Residue replacements in a nanobody against a Bacillus PqqD family protein

The binder covers a patch of this Bacillus PqqD family protein where a short strand runs beside two helices. The surface mixes aromatic and aliphatic side chains with exposed backbone and charged residues. Every structure and every effect on binding described here is a computer model's estimate, and none has been measured.

Target sequence: MTKYIRNPFVNSRVINNKFYISNHKQGYELNEVSKEIWVLLKNPTSINDITHYIIEEFDGDKDEISKDIEDFIIQLHSKELVDKV

Starting nanobody (VHH) sequence: QVQLQESGGGLVQSGGSLRLSCAASRNVSKFRELGWYRQAPGNQRELVASIIRFGFKIYVDSVKGRFTISRDIAENTVYLQMNSLNPEDTAVYYCKGTLGTSGLIYDYWGKGTQVTVSS

A model of the two together, with the target as the first chain:
Amino acid sequence: MTKYIRNPFVNSRVINNKFYISNHKQGYELNEVSKEIWVLLKNPTSINDITHYIIEEFDGDKDEISKDIEDFIIQLHSKELVDKV
Amino acid sequence: QVQLQESGGGLVQSGGSLRLSCAASRNVSKFRELGWYRQAPGNQRELVASIIRFGFKIYVDSVKGRFTISRDIAENTVYLQMNSLNPEDTAVYYCKGTLGTSGLIYDYWGKGTQVTVSS
């Protein structure tokens, strides 16, 4: 089962009560939900584990939410914010 | 077919503020990525700020802390609040939306709105 972990070289900061992460090219502001996902990714985490954590915070179809999470993690990987393990 | 329409551009003095709006013909929560690019004369079009799924917001370093991207699902609109503007922010600002998944991506662009910052 494919797992993802956040890139150890990505830095984080709180500026004016907003949570930011950054790499050498761009800055990223996370809201409460995306911050929760970021925290989960401190350890190797599967799409299924992320989905289980997030589904309780959303109304909607589990399969659609799982697809959206997978695509989101793929976007983070393409931006070098997370690694496959 | 997705339509994106920008508004809110104009002339502003250095240090001033503007708010850009982009009205979408489709639910803004369904976009894979929705946000703003800009192009100054003689330059390539560059990312300014965008929102991807789950409220993850992206900013280029030159605007971080000065610009804020947000969206209003009920109005199907994405906004760019631009504060502390300087002449280097002068550009045509484009709304860009991306639909689809990693297997098949569709990009949509607005026509652009001019932002001019005088010194």
């Amino acid at each position: 089962m494919t797992k993802y972990i956040r890139n150890p070289f990505v830095n984080s900061r709180v500026i004016n009560n907003k949570f930011y992460i950054s790499n050498h090219k761009q800055g990223y502001e996370l809201n409460e939900v995306s911050k929760e996902i970021w925290v989960l990714l401190k350890n190797p985490t599967s799409i299924n584990d992320i989905t289980h954590y997030i589904i309780e915070e959303f109304d909607g179809d589990k399969d659609e939410i799982s697809k959206d999470i997978e695509d989101f993690i793929i976007q983070l990987h393409s931006k070098e914010l997370v690694d496959k393990v | 077919q997705v339509q994106l329409q920008e508004s809110g551009g104009g002339l502003v003095q250095s240090g001033g503020s503007l708010r850009l709006s982009c009205a979408a013909s489709r639910n803004v929560s369904k976009f894979r990525e929705l946000g703003w690019y800009r192009q100054a004369p003689g330059n390539q079009r560059e990312l300014v700020a965008s929102i991807i799924r789950f409220g993850f917001k992206i900013y280029v370093d030159s605007v971080k802390g000065r610009f804020t991207i947000s969206r209003d699902i009920a109005e199907n609109t994405v906004y760019l609040q631009m504060n502390s503007l300087n002449p280097e922010d002068t550009a045509v600002y484009y709304c860009k939306g991306t639909l689809g998944t990693s297997g098949l991506i569709y990009d949509y662009w607005g026509k652009g709105t001019q932002v001019t910052v005088s010194s």

Numbering runs sequentially along each chain and follows no antibody scheme. Replacements are always in the binder. Each design is compared with the parent sequence, the best one so far, which at first is the starting nanobody.

Design 1 carries R53F and Y59K, both in CDR2. R53 forms a salt bridge with target D68, and the backbone of Y59 hydrogen-bonds to that of target G27. The design scores far below the parent sequence and has no reliable modelled complex. Losing the salt bridge or the tyrosine ring could matter, but the two effects cannot be separated.

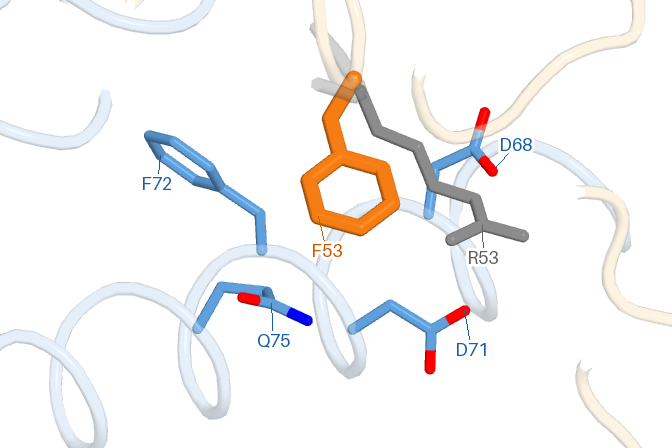
R53F beside target D68, D71, F72 and Q75, with the old side chain gray, the new one orange and target residues blue. Throughout, dashed lines are the polar contacts of just the one model drawn; the description keeps to bonds found in a majority of the models.

Design 2 combines I52Q and R53N in CDR2. I52 rests against target F72 and Q75, next to the R53 salt bridge. The pair is predicted to be severely damaging, and the binder's placement becomes uncertain. Two polar amides may be poor cover for a partly aromatic helix face.

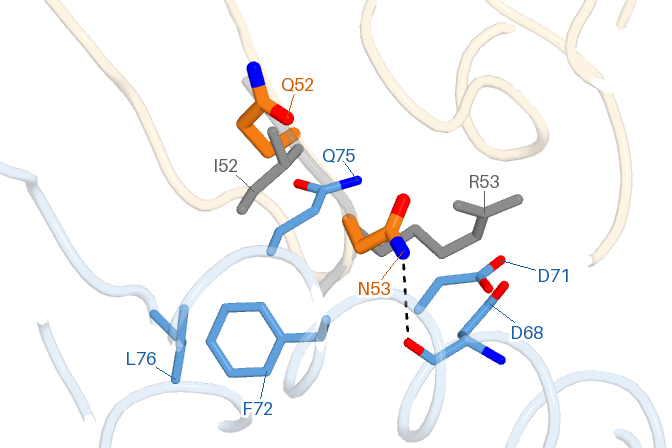
R53N and I52Q with target D68, D71, F72, Q75 and L76.

Design 3 introduces F56P and Y59H. F56, in CDR2, lies among target I21, Y28, L30, S34, F72 and L76, while Y59 pairs with the target strand. This design underperforms badly in silico, with no dependable pose. Proline restricts the backbone and lacks an amide hydrogen, so it may distort the approach to that strand.

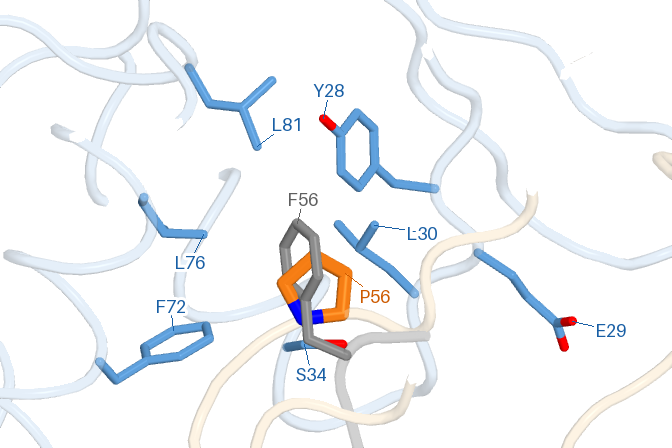
F56P laid onto the parent's pose, near target Y28, L30, F72 and L76.

Design 4 makes the replacements F54R, F56L, Y59P and T101Y. F54, in CDR2, sits in a pocket of target V33, I37, F58, D68, I69 and F72. F56 and Y59 hold the contacts just described, and T101 in CDR3 only grazes target D71. The result scores far below the parent, and no binding mode is well supported. A charge in the largely nonpolar pocket and a proline at the strand pairing are both plausible causes.

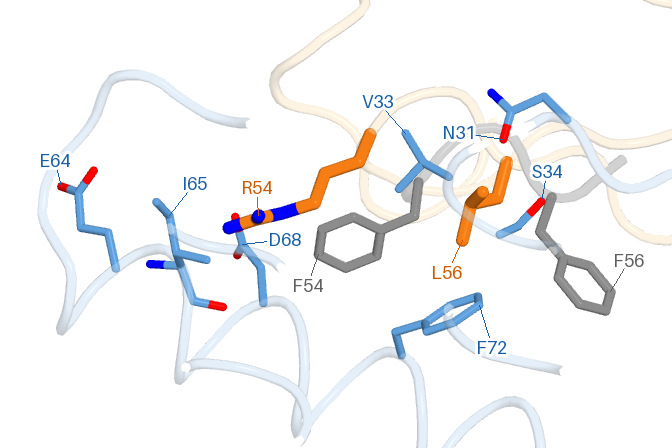
F54R and F56L laid onto the parent's pose, near target V33, S34, D68 and F72.

Design 5 pairs I52T with K57R. I52 touches target F72 and Q75, and K57 in CDR2 lies against target E29, sharing a backbone hydrogen bond with it. The combination is predicted to be highly damaging and leaves the pose unresolved. Arginine keeps the charge, so the smaller, more polar threonine is a reasonable suspect, though neither is tested alone.

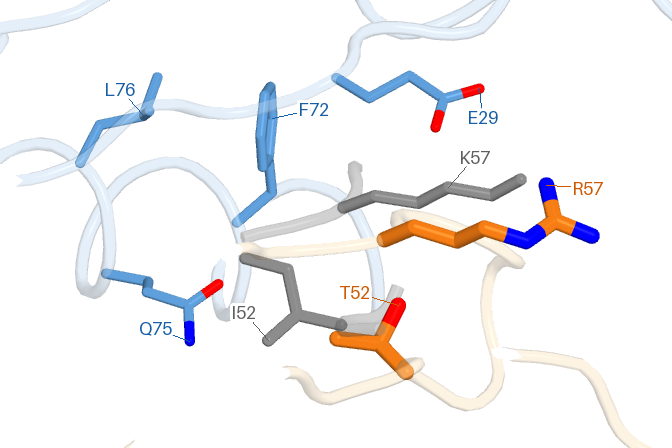
K57R and I52T with target E29, F72, Q75 and L76.

Design 6 has F54Y and Y59Q, changing the pocket residue and the partner of target G27. It strongly underperforms in silico, without a trustworthy complex. The added hydroxyl may be hard to bury among nonpolar side chains, although Q59 could also contribute.

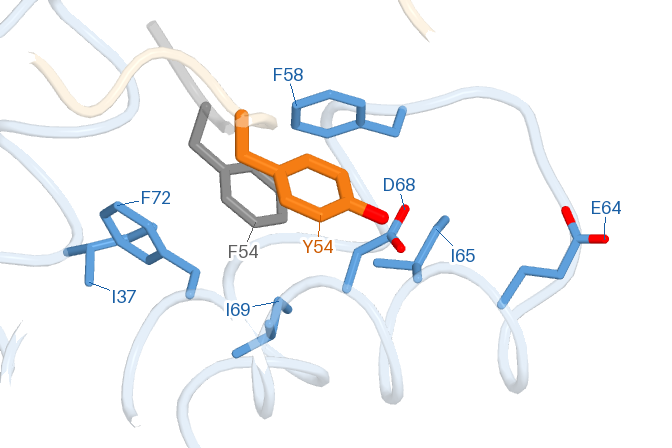
F54Y laid onto the parent's pose, among target I37, F58, D68, I69 and F72.

Design 7 brings together R32K, E33R, I58L and Y59L. In CDR1, R32 makes a salt bridge to target D71 and touches Q75, while E33 skims target Q75 and K79. In CDR2, I58 lies on target Q26, Y28 and K79, and Y59 bonds to target G27. The design scores far below the parent, and the model cannot place it with confidence. E33R puts a positive charge near target K79, which might repel it.

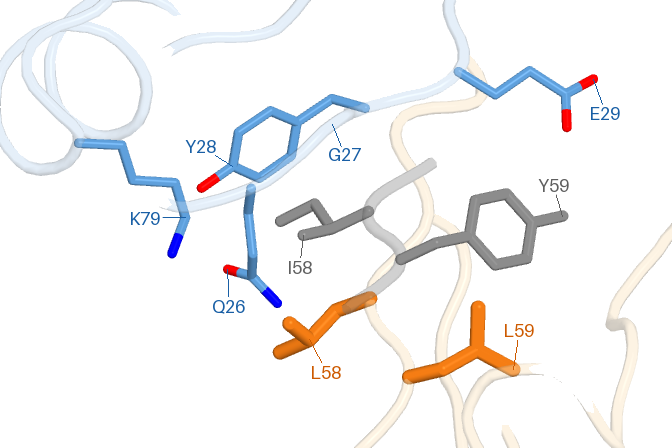
I58L and Y59L beside target Q26, G27, Y28, E29 and K79.

Design 8 carries I52V and I58M. The first isoleucine contacts target F72 and Q75, and the second target Q26, Y28 and K79. A large drop follows in silico, with no reliable pose. Both replacements stay nonpolar, so side-chain length or shape may matter here, but there are no new contacts to confirm this.

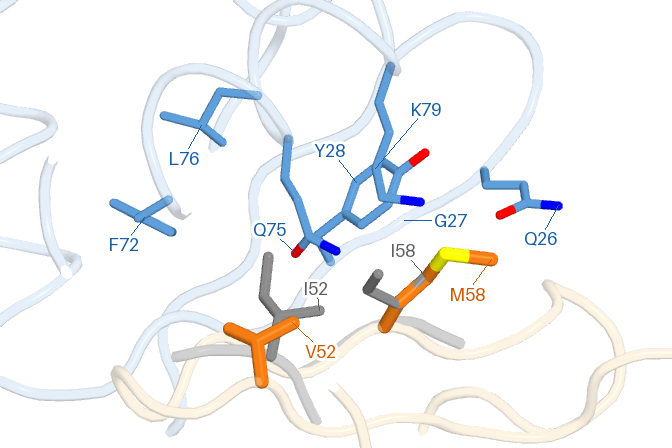
I58M and I52V with target Q26, Y28, F72, Q75 and K79.

Design 9 combines R32T and G55L. R32 is the salt-bridge partner of target D71, and G55 in CDR2 has only faint contact with target E29, N31 and S34. These replacements are predicted to be very damaging, and the complex is poorly defined. Threonine may be too short to reach the helix, and the loop may need glycine's small size or backbone freedom.

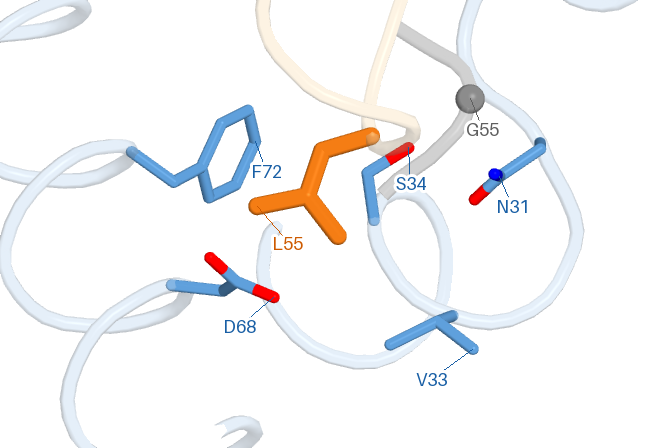
G55L near target N31, V33, S34, D68 and F72.

Design 10 introduces R32Q, R53L, Y59L and G100K. The arginines form salt bridges with target D71 and D68 respectively, Y59 bonds to target G27, and G100 in CDR3 hardly reaches target D71. This design scores far above the parent sequence and takes its place, with all its replacements carried forward.

L53 now spreads across target D68, D71, F72 and Q75. Q32 hydrogen-bonds to target D71 and makes a backbone hydrogen bond with Q75, while K100 supplies a salt bridge to D71. L59 keeps the G27 bond and touches target Y20 and Y28. Elsewhere, binder F54 gains a backbone hydrogen bond to target N31, binder K64 leaves target Y20, and binder S102 loses its bond to D71. The likely benefit is better nonpolar cover of the helix while D71 keeps a charged partner, though no single replacement can be credited.

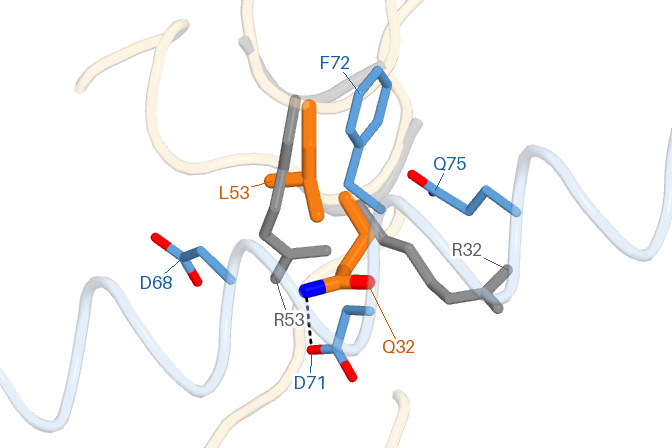
R53L and R32Q against target D68, D71, F72 and Q75.

Design 11 makes F56V and I58L. In the new parent, F56 touches target I21, Y28, L30, S34, F72, L76 and L81, and I58 touches target Q26, Y28 and K79. The design outperforms the parent in silico, and both replacements are kept. V56 contacts just target Y28, L30 and F72, and L58 retains Q26 and Y28. Binder L53 gains a backbone hydrogen bond to target Q75, while binder I52 leaves target F72. The reduced packing does not readily explain the gain, though a smaller residue at 56 may let the loop settle differently.

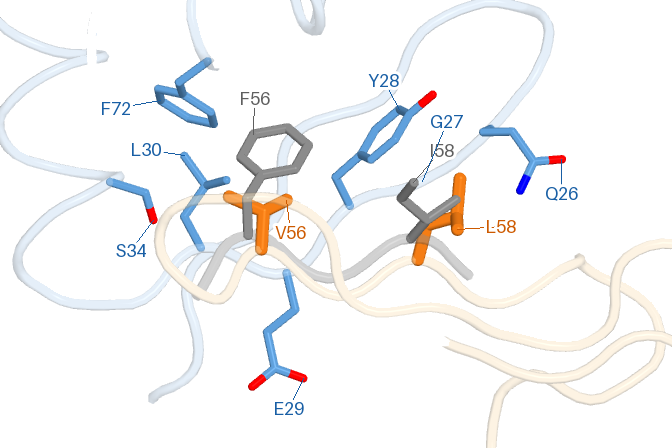
F56V and I58L with target Q26, Y28, L30 and F72.

Design 12 has K30Y and F54Y. K30 in CDR1 brushes target E64 and D68, and F54 fills the pocket while its backbone bonds to target N31. The pair is predicted to be strongly damaging. Y30 finds no stable contact, and Y54 keeps the N31 bond and most pocket neighbors but loses target I37. Binder E33 gains a salt bridge to target K79, and K100 packs less against target D71. As in design 6, the hydroxyl may suit the pocket poorly, although removing a lysine near acidic residues could also cost something.

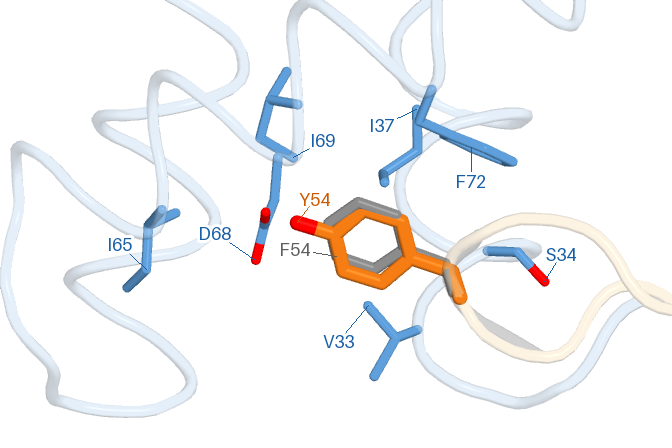
F54Y among target V33, I37, D68, I69 and F72.

Design 13 repeats K30Y and F54Y, at the acidic edge and in the pocket, and adds V56I and K57V. V56 touches target Y28, L30 and F72, and K57 pairs with target E29. It scores far below the parent and yields no credible pose. The additions fail to rescue the tyrosines, and valine removes a positive charge beside E29.

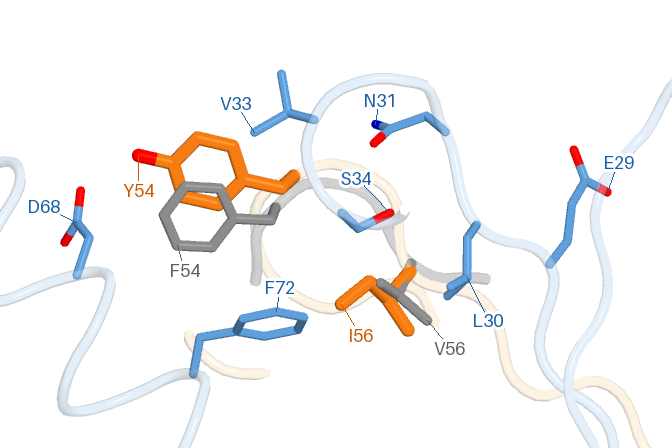
F54Y and V56I laid onto the parent's pose, near target L30, N31, V33 and F72.

Design 14 carries I52N, F54I, G55R and L59G. I52 now contacts target Q75 and K79, and F54 occupies the pocket. G55 lightly touches target E29 and N31, as L59 does target Q26 and G27. The design underperforms heavily in silico, with its placement in doubt. Losing the pocket ring, crowding the turn and loosening the strand with glycine could each contribute.

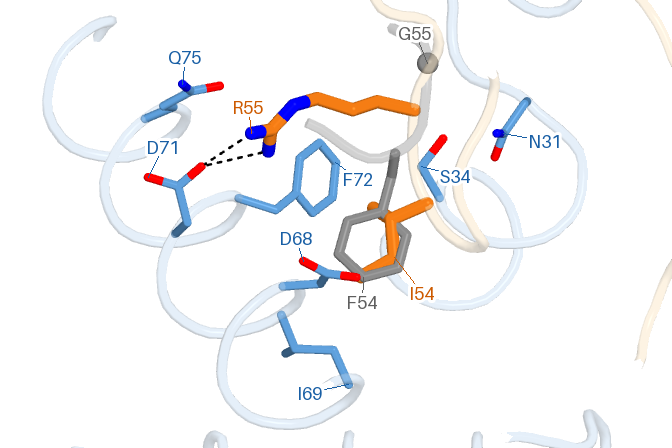
F54I and G55R near target N31, S34, D68, I69 and F72.

Design 15 combines L53F and F54I. L53 covers target D71, F72 and Q75, beside F54 in the pocket. The exchange is predicted to be severely damaging, and no convincing complex emerges. Both positions remain hydrophobic, which suggests that shape matters: a ring may be too bulky at 53, and isoleucine may underfill the pocket.

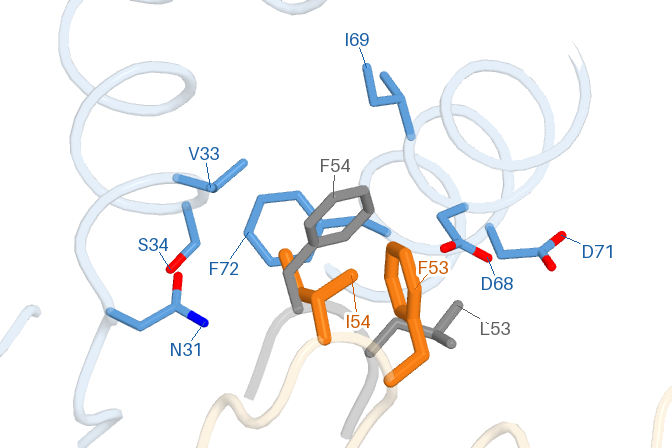
F54I and L53F with target V33, D68, I69, D71 and F72.

Design 16 introduces I52L and L59Y. I52 lies against target Q75 and K79, and L59 has only marginal contact with target Q26 and G27. The pair is predicted to be advantageous, and this design becomes the parent sequence. L52 reaches target Y28 as well, and the restored Y59 makes the backbone bond to target G27. Binder E33 gains a salt bridge with target K79, while Q32 loses its hydrogen bond to target D71 and K100 packs less against it. Leucine may better span the gap between helix and strand, and tyrosine may steady the strand pairing.

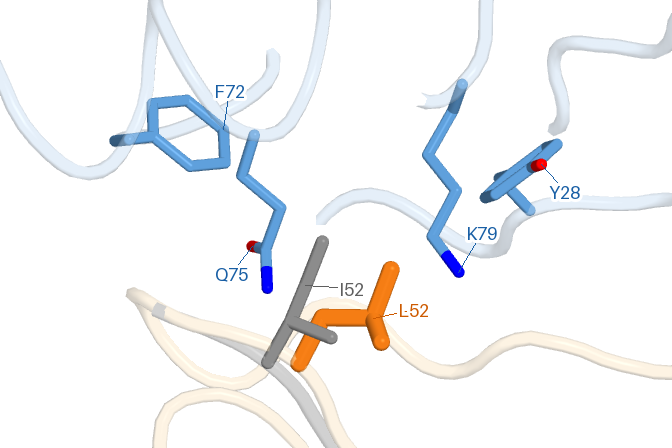
I52L among target Y28, F72, Q75 and K79.

Design 17 makes L53K and V56M. L53 rests on target D71, F72 and Q75, with a backbone bond to Q75, and V56 touches target Y28, L30 and F72. The design scores far below the parent. K53 forms a salt bridge with target D68 but gives up the leucine's contacts, and M56 extends to target S34 and L76. Binder L52 shifts from target Y28 to F72, and K100 packs on target D71 again. The new salt bridge and larger side chain apparently do not make up for the lost helix cover.

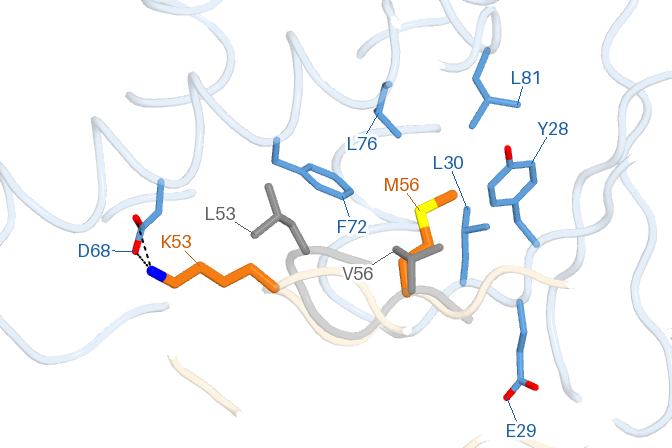
V56M and L53K with target Y28, L30, D68, F72 and L76.

Design 18 has Q32R, L34I, L53K and G55D. Q32 makes a backbone hydrogen bond with target Q75, L34 in CDR1 has no lasting target contact, L53 covers the helix, and G55 grazes target N31. It underperforms in silico by a wide margin. R32 and K53 form salt bridges with target D71 and D68 respectively, and binder K30 gains one with target E64. I34 stays off the target and D55 hardly touches it. Binder L52 loses target Y28 and binder F54 loses target V33, suggesting that the added charge pairs come at the expense of nonpolar fit.

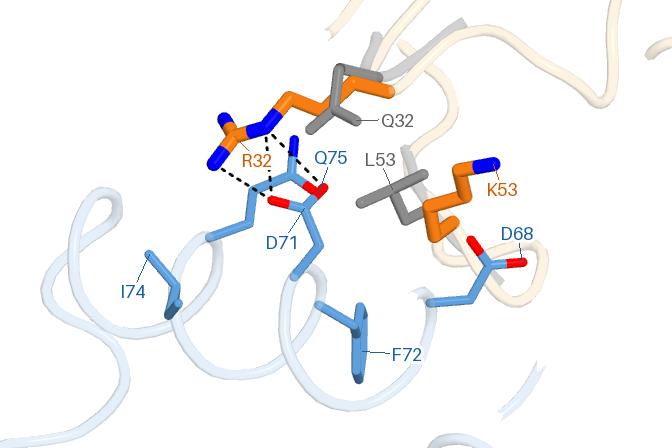
L53K and Q32R beside target D68, D71, F72, I74 and Q75.

The best overall is design 16, which scores far above the starting nanobody and has a confidently predicted interface. Its net replacements are R32Q, I52L, R53L, F56V, I58L and G100K.

Final sequence: QVQLQESGGGLVQSGGSLRLSCAASRNVSKFQELGWYRQAPGNQRELVASILLFGVKLYVDSVKGRFTISRDIAENTVYLQMNSLNPEDTAVYYCKGTLKTSGLIYDYWGKGTQVTVSS

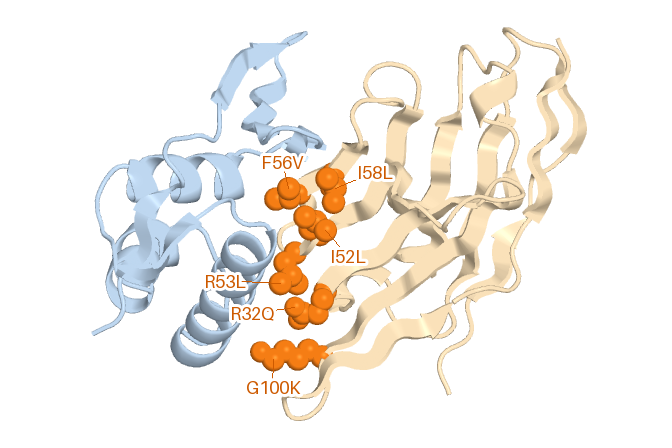
The final complex, with the target pale blue, the binder pale orange and side chains that differ from the start as orange spheres.

For this target, the predictions favor an interface carried by CDR2, with nonpolar side chains around target F72 and Y28. Binder F54 fills the pocket lined by target V33, F58, I69 and F72. Leucines at 52 and 53 cover the helix around target Q75, a compact valine suits 56, and L58 lies on target Q26 and Y28. Along the strand and adjoining loop, binder K57, Y59 and D61 pair their backbones with target E29, G27 and K25. At the rim, the favored design has Q32 bonding to target Q75, E33 paired with target K79, and K100 paired with target D71.

The predictions disfavor designs that replace F54, G55 or K57, put a polar or smaller residue at 52, introduce proline into CDR2, or exchange L53 for lysine or phenylalanine. Replacements always come in groups here, so these preferences are inferences and depend on context: I58L and Y59L each appear in both higher- and lower-scoring designs. Overall, well-fitted nonpolar contact and backbone pairing are predicted to serve this surface better than additional salt bridges.